Engineer: The target is an ASCH domain-containing protein.

Target sequence: MITASSSLSAFWEARRDESPELPEAVPEAWAFGATPEHADGLLDLVLRGVKDGTASSMWDYEATGDPLPRVGDLSVILDGLGEPCAVIETTDLRVVPFDQVGEEHARAEGEGDRTLAHWRAVQERYWREHSENPRGYEPDMPVLCERFRLLWPGAPAVG

Starting minibinder: MSRGAVQYEIFRAFVRYLARKYGVPLDAEMPIEEYKRFVRENFGGPDAEEIDELFEEFARERGFSESAAEIFLAFFSDFLEPLR

The two are predicted to dock like this:
């Protein structure tokens, strides 16, 4: 039995008090990106309704042994200081070679001008600097493209 | 940007902190499995409480709250489970 931290458990209990349909099991907690600055910035995009997609290297899952996400999974999103700030639900997962990831996904990532060109430059740099696997970035690397929706806090409308 | 590498970066930073504190050589650019092996070889043993205190010190120096430190430490315990 894995013991969740008392602060994460308290956060989840507060969410369940407000939304009793949520499951008793405490979701996995994690942050976007690799640095506190990434975590804060990307979380802000989610909270503003601009970001509803993320991408992972399938090679990183292979290297870490972490279980792959599944549609319907809930996650607690941490800020750059490790504080729980949001709950999301995974709504779609596709594995796509990096050079075949399209504009729709880049827009869902919400970064910069939200163009595919920007997304490709940012993600290539990210995997060159922060991959958990020794292959890092390759143009045909298998990318897990993930979509999600914000469950908590209530999201403002953003186009 | 990608889902969820912050905890791995914090783990690496903590291992570098340990290596520096105890004067043990550590390559800066190595796979996550080598960081796990480093901990097992140099800081493994029965005294997990000492490691917890060292992580709390590290977390304080980095400005993490006590709640954030608990979350990361719980992750590290699961992450290193095969070493126990």
């Amino acid at each position: 039995m894995i013991t969740a931290s008392s602060s994460l458990s308290a956060f989840w209990e507060a969410r369940r008090d407000e939304s009793p349909e949520l499951p008793e099991a405490v979701p996995e907690a994690w942050a976007f990106g690799a640095t506190p600055e990434h975590a804060d910035g990307l979380l802000d995009l989610v909270l503003r309704g601009v970001k509803d997609g993320t991408a992972s290297s399938m090679w990183d899952y292979e290297a870490t042994g972490d279980p792959l996400p599944r549609v319907g999974d809930l996650s607690v999103i941490l800020d750059g200081l490790g504080e729980p700030c949001a709950v999301i639900e995974t709504t779609d997962l596709r594995v796509v070679p990096f050079d075949q990831v399209g504009e729709e996904h880049a827009r869902a990532e919400g970064e910069g001008d939200r163009t595919l060109a920007h997304w490709r430059a940012v993600q290539e740099r990210y995997w060159r600097e922060h991959s958990e696997n020794p292959r890092g970035y390759e143009p045909d690397m298998p990318v897990l493209c993930e979509r999600f929706r914000l469950l908590w806090p209530g999201a403002p409308a953003v186009g | 940007m990608s889902r969820g590498a912050v905890q791995y970066e914090i783990f690496r930073a903590f291992v570098r902190y340990l290596a520096r504190k105890y004067g043990v050589p550590l390559d800066a650019e190595m796979p996550i499995e080598e960081y796990k092996r480093f901990v097992r070889e140099n800081f493994g043993g029965p005294d997990a409480e000492e490691i917890d205190e060292l992580f709390e010190e590290f977390a304080r120096e980095r400005g993490f709250s006590e709640s954030a430190a608990e979350i990361f430490l719980a992750f590290f315990s699961d992450f290193l489970e095969p070493l126990r």

Analyst: Every structure and binding effect here is inferred by computation rather than observed.

Engineer: Is A5S predicted to be a gain-of-affinity mutation?

Analyst: No, predicted affinity is essentially unchanged. Binder A5, in helix 1, rests against target A34 and forms a backbone hydrogen bond with target G33. Serine keeps both and adds a hydrogen bond to target Y126. A hydroxyl gives up bonds to water when it binds a partner, which may explain why there is no net gain. The starting design remains the reference.

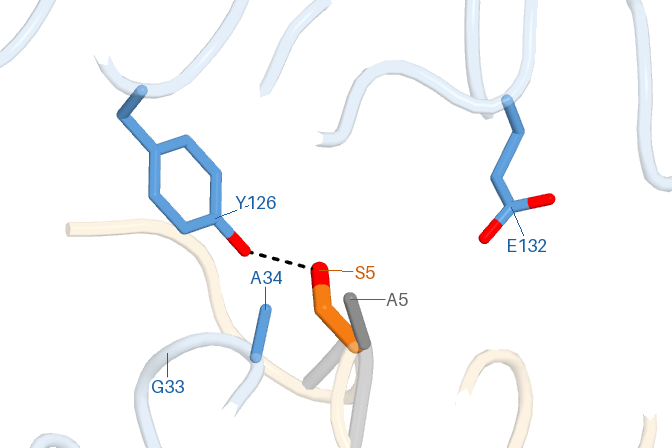
Binder mutation A5S beside target G33, A34, Y126 and E132, with the old side chain gray, the new one orange and target residues blue. Each close-up shows one of several predicted models, with close polar atoms joined by dashes; the text counts only contacts that most of the models share.

Engineer: Would the S2A candidate be expected to bind less well than the reference?

Analyst: No, it is expected to bind about as well. S2, in the binder's N-terminal loop, hydrogen-bonds to target W127 and the backbone of target A55. Alanine loses those bonds but still lies against target Y126 and keeps the backbone bond to target G33. The hydroxyl seems dispensable, but removing it gains nothing, so S2 stays.

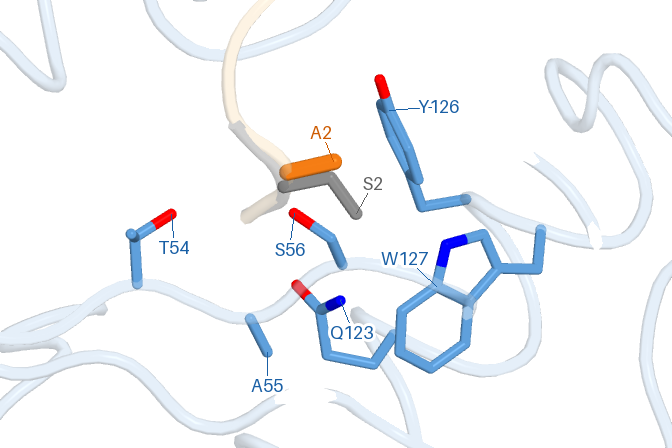
Binder mutation S2A, with target A55, Y126 and W127.

Engineer: Can the G4Y candidate out-bind the reference in the predictions?

Analyst: Yes, it can, by a large predicted margin. In the same loop, binder G4 offers only a backbone hydrogen bond to target A31. Tyrosine trades that for packing against target W30 and D66 and a hydrogen bond to target E28. The end of the chain rearranges too: binder M1 leaves target L42, T54 and E109, and its backbone bonds to target S56, S57 and D60.

An aromatic ring with a polar tip plausibly suits a patch that mixes tryptophan with acidic residues, although the rearrangement may also contribute. G4Y is carried forward as the new reference.

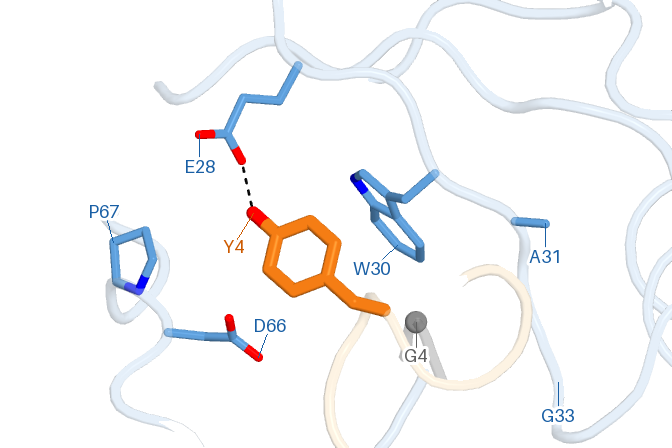
Binder mutation G4Y, with target E28, W30, A31 and D66.

Engineer: Does D78Q raise the computed affinity?

Analyst: No, computed affinity stays about level. Binder D78, in helix 4, has no stable contact with the target in this reference, and neither does glutamine. Elsewhere, the backbone of binder S67 gains a hydrogen bond to target S7, while binder M1 loses its bond to target S57. The charge probably matters little at such a peripheral position. D78 is kept.

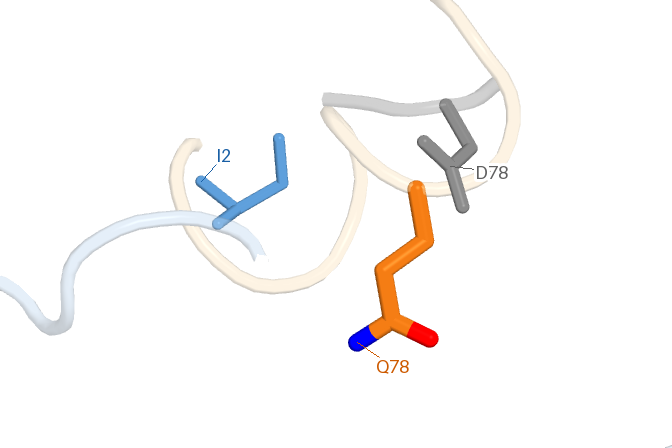
Binder mutation D78Q, with target I2.

Engineer: Would E70D weaken predicted binding relative to the reference?

Analyst: No, predicted binding is about the same. Binder E70, in helix 4, hydrogen-bonds with target S5, S6 and S7, including the backbone of S7. Aspartate is a methylene shorter, yet it reaches the same serines and also bonds to the backbone of target S6. Either carboxylate appears able to accept hydrogen bonds from this hydroxyl-rich stretch. The reference keeps E70.

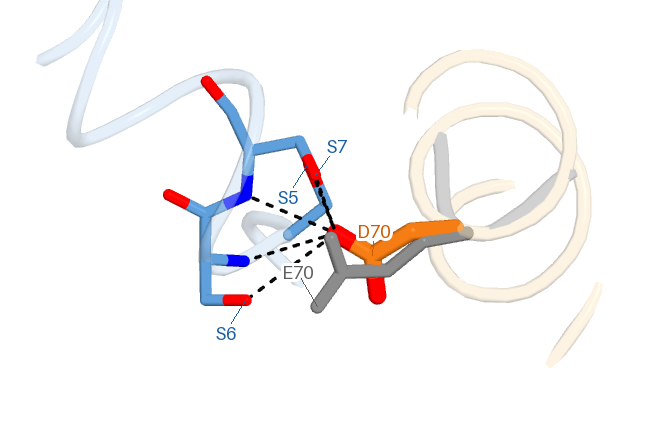
Binder mutation E70D, with target S5, S6 and S7.

Engineer: Can M1Q beat the reference on modelled binding?

Analyst: No, the modelled result is a tie. Binder M1 lies against target A34 and Y126, with its backbone bonded to target S56, S57 and D60. Glutamine lies against target G33 and Y126, with its backbone bonded to target A55 and S56. Binder R3 also gains a salt bridge to target D73. Both side chains are long and flexible, which may let either cover the target's tyrosine. M1 stays.

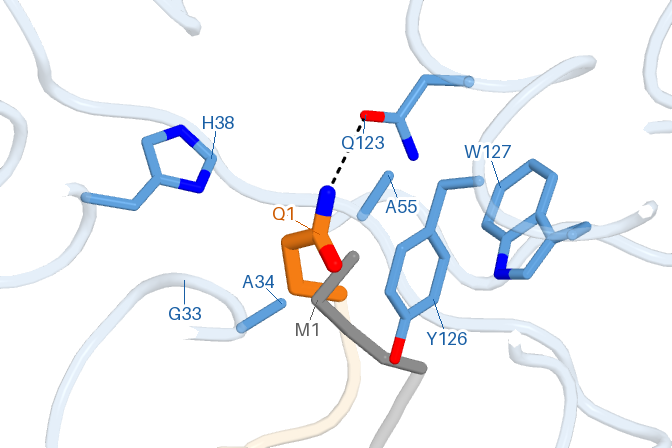
Binder mutation M1Q, with target G33, A34, A55 and Y126.

Engineer: Is a gain in affinity predicted for I71H?

Analyst: No, the prediction shows no real change. Binder I71, in helix 4, touches target S7 and P84, whereas histidine touches target L78. Binder S67 picks up contacts with target S7 as binder E70 loses a hydrogen bond to it, and the salt bridge from binder R3 to target D73 appears again. This looks like an even exchange of contacts, and I71 is retained.

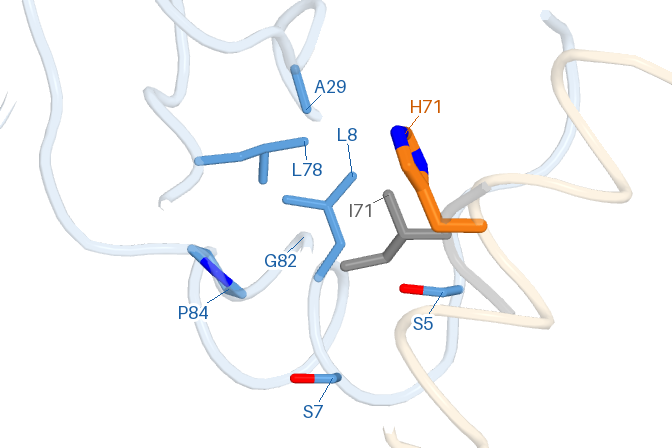
Binder mutation I71H, with target S7, L78 and P84.

Engineer: Would the R3W candidate be predicted to bind less well than the reference?

Analyst: Yes, it is predicted to bind far less well. From the N-terminal loop, binder R3 forms a salt bridge with target E146, hydrogen-bonds to target T90 and packs against target W30 and P69, while its backbone bonds to target Y61. The tryptophan candidate cannot be placed reliably on the target, so its contacts are unknown. A likely reading is that this site needs arginine's reach and positive charge, which a bulky neutral ring cannot supply. R3 stays.

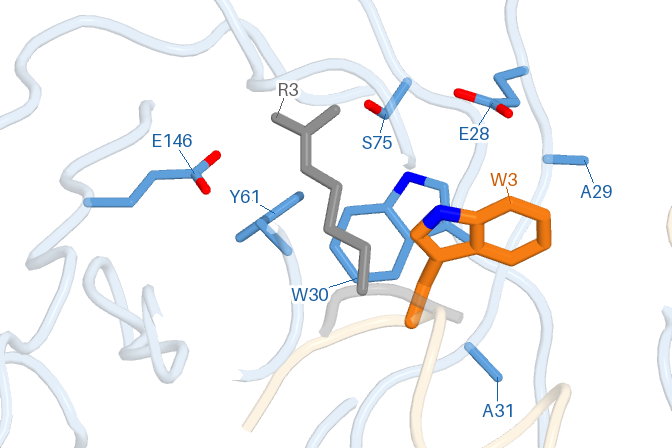
Binder mutation R3W, with target W30, Y61 and E146.

Engineer: Is A74V expected to out-bind the reference?

Analyst: No, it is expected to tie. Binder A74, in helix 4, only grazes target T3 and S5, and the larger valine settles against target I2, A4 and S5. Binder V6 and S67 gain contacts too, but binder M1 and R3 lose backbone hydrogen bonds. The extra packing may be worth little, or those losses may offset it. The mutation is not kept.

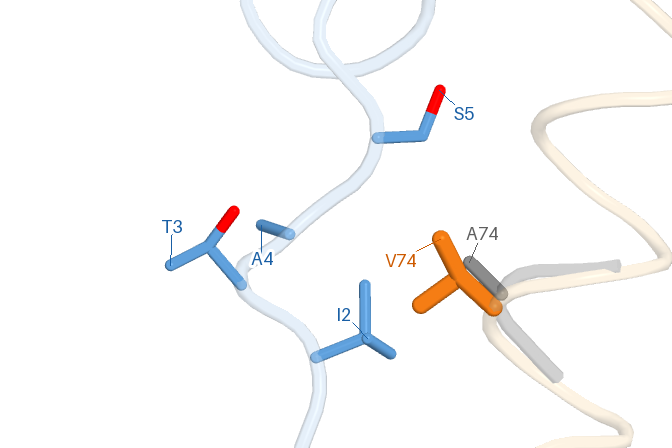
Binder mutation A74V, with target I2, T3, A4 and S5.

Engineer: Is Q7A a gain-of-affinity mutation in the predictions?

Analyst: No, predicted affinity holds steady. Binder Q7, in helix 1, hydrogen-bonds to the backbone of target A29 and leans on target W30, while alanine makes no lasting contact. Its neighbours adjust: binder Y4 shifts its packing from target W30 to E28, binder R3 pairs with target D73, and binder M1 changes backbone partners. Those adjustments may make up for the loss. The reference keeps Q7.

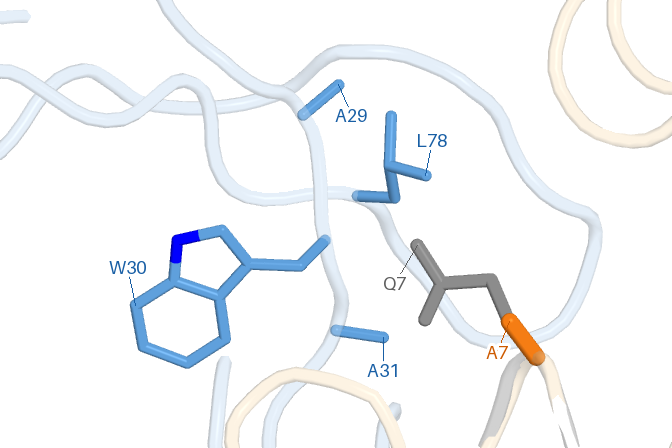
Binder mutation Q7A, with target A29 and W30.

Engineer: Would S2N leave computed binding weaker than that of the reference?

Analyst: No, it is computed to bind better. In the current reference, binder S2 only touches target Y61. Asparagine keeps that contact, packs against target S56 and hydrogen-bonds to the backbone of target S57. Binder M1 releases target S57 and D60 and engages target H38 and A55, and binder R3 gains the salt bridge to target D73.

That bridge also appears in candidates that tie, so the longer reach of the amide is the likelier explanation. S2N joins G4Y in the new reference.

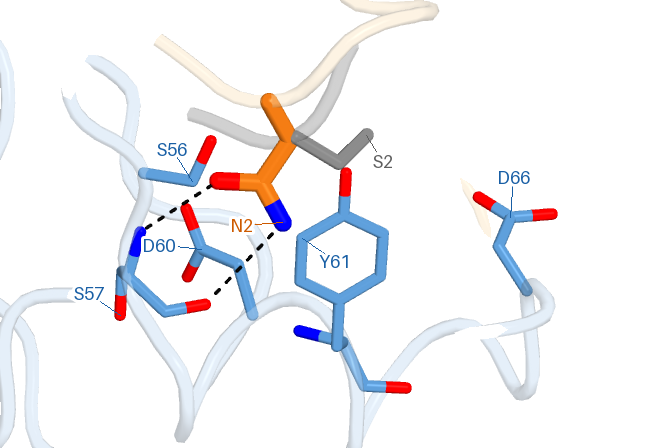
Binder mutation S2N, with target S56, S57 and Y61.

Engineer: Can the Y4D candidate surpass this reference in predicted binding?

Analyst: No, it is predicted to fall short. Binder Y4 lies against target W30 and D66. Aspartate loses that packing and puts a negative charge near target D66, itself an acid. Binder R3 also loses its backbone bond to target Y61 and binder F72 leaves target L81, although binder S67 gains a bond to target E83. Lost ring packing and charge repulsion probably both contribute, but this candidate cannot separate them. Y4 stays.

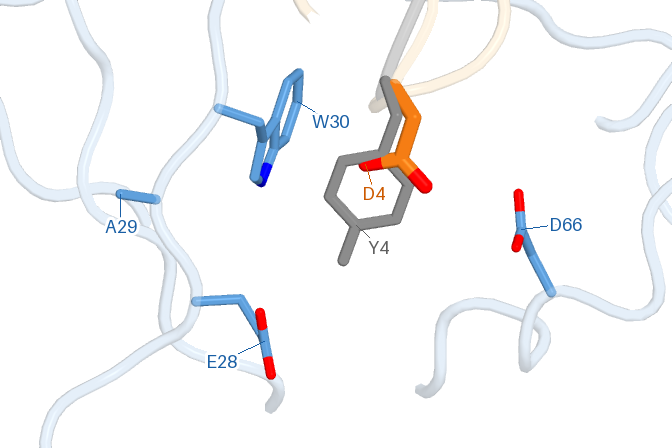
Binder mutation Y4D, with target E28, W30 and D66.

Engineer: Does A74S improve modelled affinity?

Analyst: No, modelled affinity is much the same. Binder A74 now rests on target S5, and serine does likewise without adding a hydrogen bond to the target. Binder R3 loses its backbone bond to target Y61. Together with the valine result, this suggests the position tolerates small side chains, polar or not. A74 is kept.

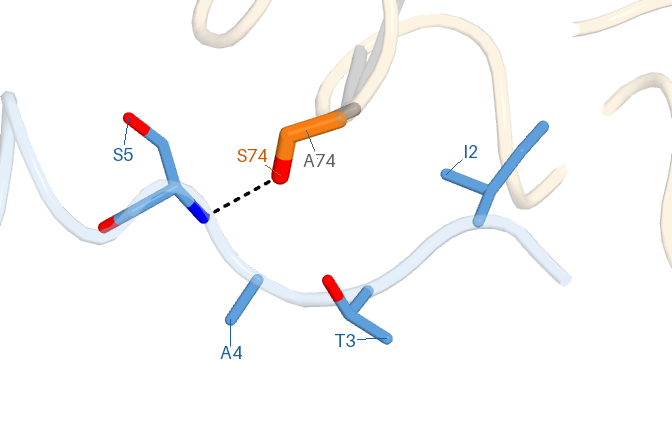
Binder mutation A74S, with target I2, T3, A4 and S5.

Engineer: With N2 now in the binder, would E70D be expected to bind less well than the reference?

Analyst: No, it is again expected to bind about as well. Compared with glutamate, aspartate loses a hydrogen bond to target S6 and moves its packing from there to target S7. It still bonds to target S5 and S7 and to the backbone of target S6 and S7. Binder S67 loses its backbone bond to target S7. Enough of the network apparently survives, and the reference keeps E70.

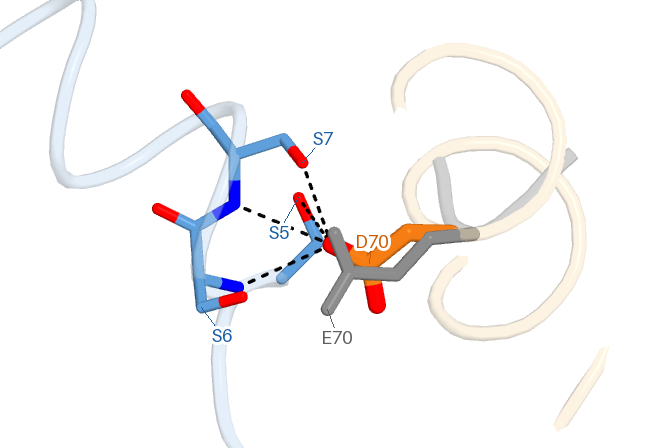
Binder mutation E70D, beside target serines S5, S6 and S7.

Engineer: Can M1P out-bind the reference in the predictions?

Analyst: No, the two are predicted to tie. Proline keeps the packing of binder M1 against target G33, A34 and Y126, but loses the contact with target H38 and the backbone bonds to target A55 and S56. Elsewhere, binder Q7 leaves target W30, and target S7 trades a bond with binder S67 for packing with binder I71. Methionine, glutamine and proline all touch target Y126, which may be enough here. M1 stays.

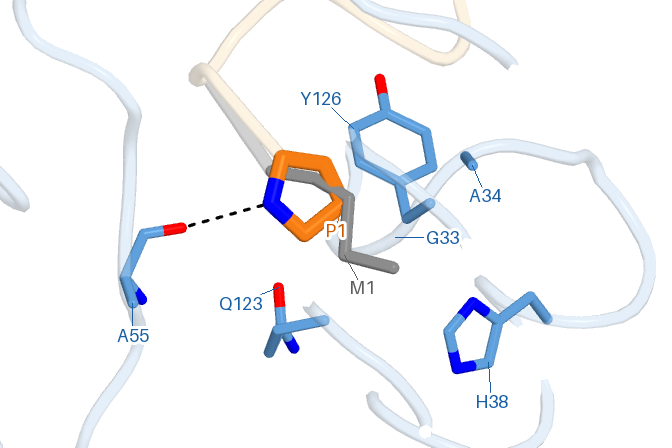
Binder mutation M1P, with target G33, A34, H38, A55 and Y126.

Engineer: Which design comes out best overall?

Analyst: The one carrying S2N and G4Y, which is predicted to bind far better than the start and has a confidently modelled interface.

Final sequence: MNRYAVQYEIFRAFVRYLARKYGVPLDAEMPIEEYKRFVRENFGGPDAEEIDELFEEFARERGFSESAAEIFLAFFSDFLEPLR

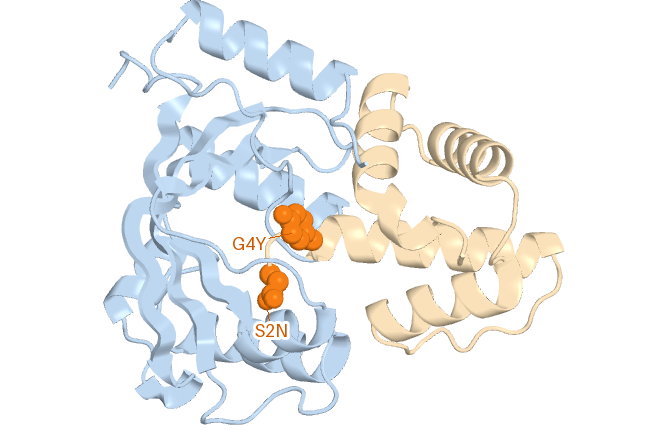
The whole final complex, with the target pale blue, the binder pale orange and the mutated binder side chains N2 and Y4 as orange spheres.

Engineer: What does this target want from a binder?

Analyst: The predictions favor a well-fitted N-terminal loop, especially at binder positions 2 to 4. At position 2 they favor asparagine, which reaches the backbone of target S57. At position 3 they favor arginine, long and positive, pairing with target D73 and E146. At position 4 they favor tyrosine, with its ring against target W30 and D66.

Binder helix 4 supplies another contact surface. There, either acid at position 70 meets the target's serines, and binder I71 and F72 cover a largely hydrophobic patch around target L78, L81 and P84. The mutations tried at binder positions 1, 5, 7, 70, 71, 74 and 78 leave predicted binding about level, even when they add a hydrogen bond or more packing.

The predictions argue against swapping binder R3 for a bulky neutral ring, leaving binder position 4 without a side chain, or placing an acid there beside target D66.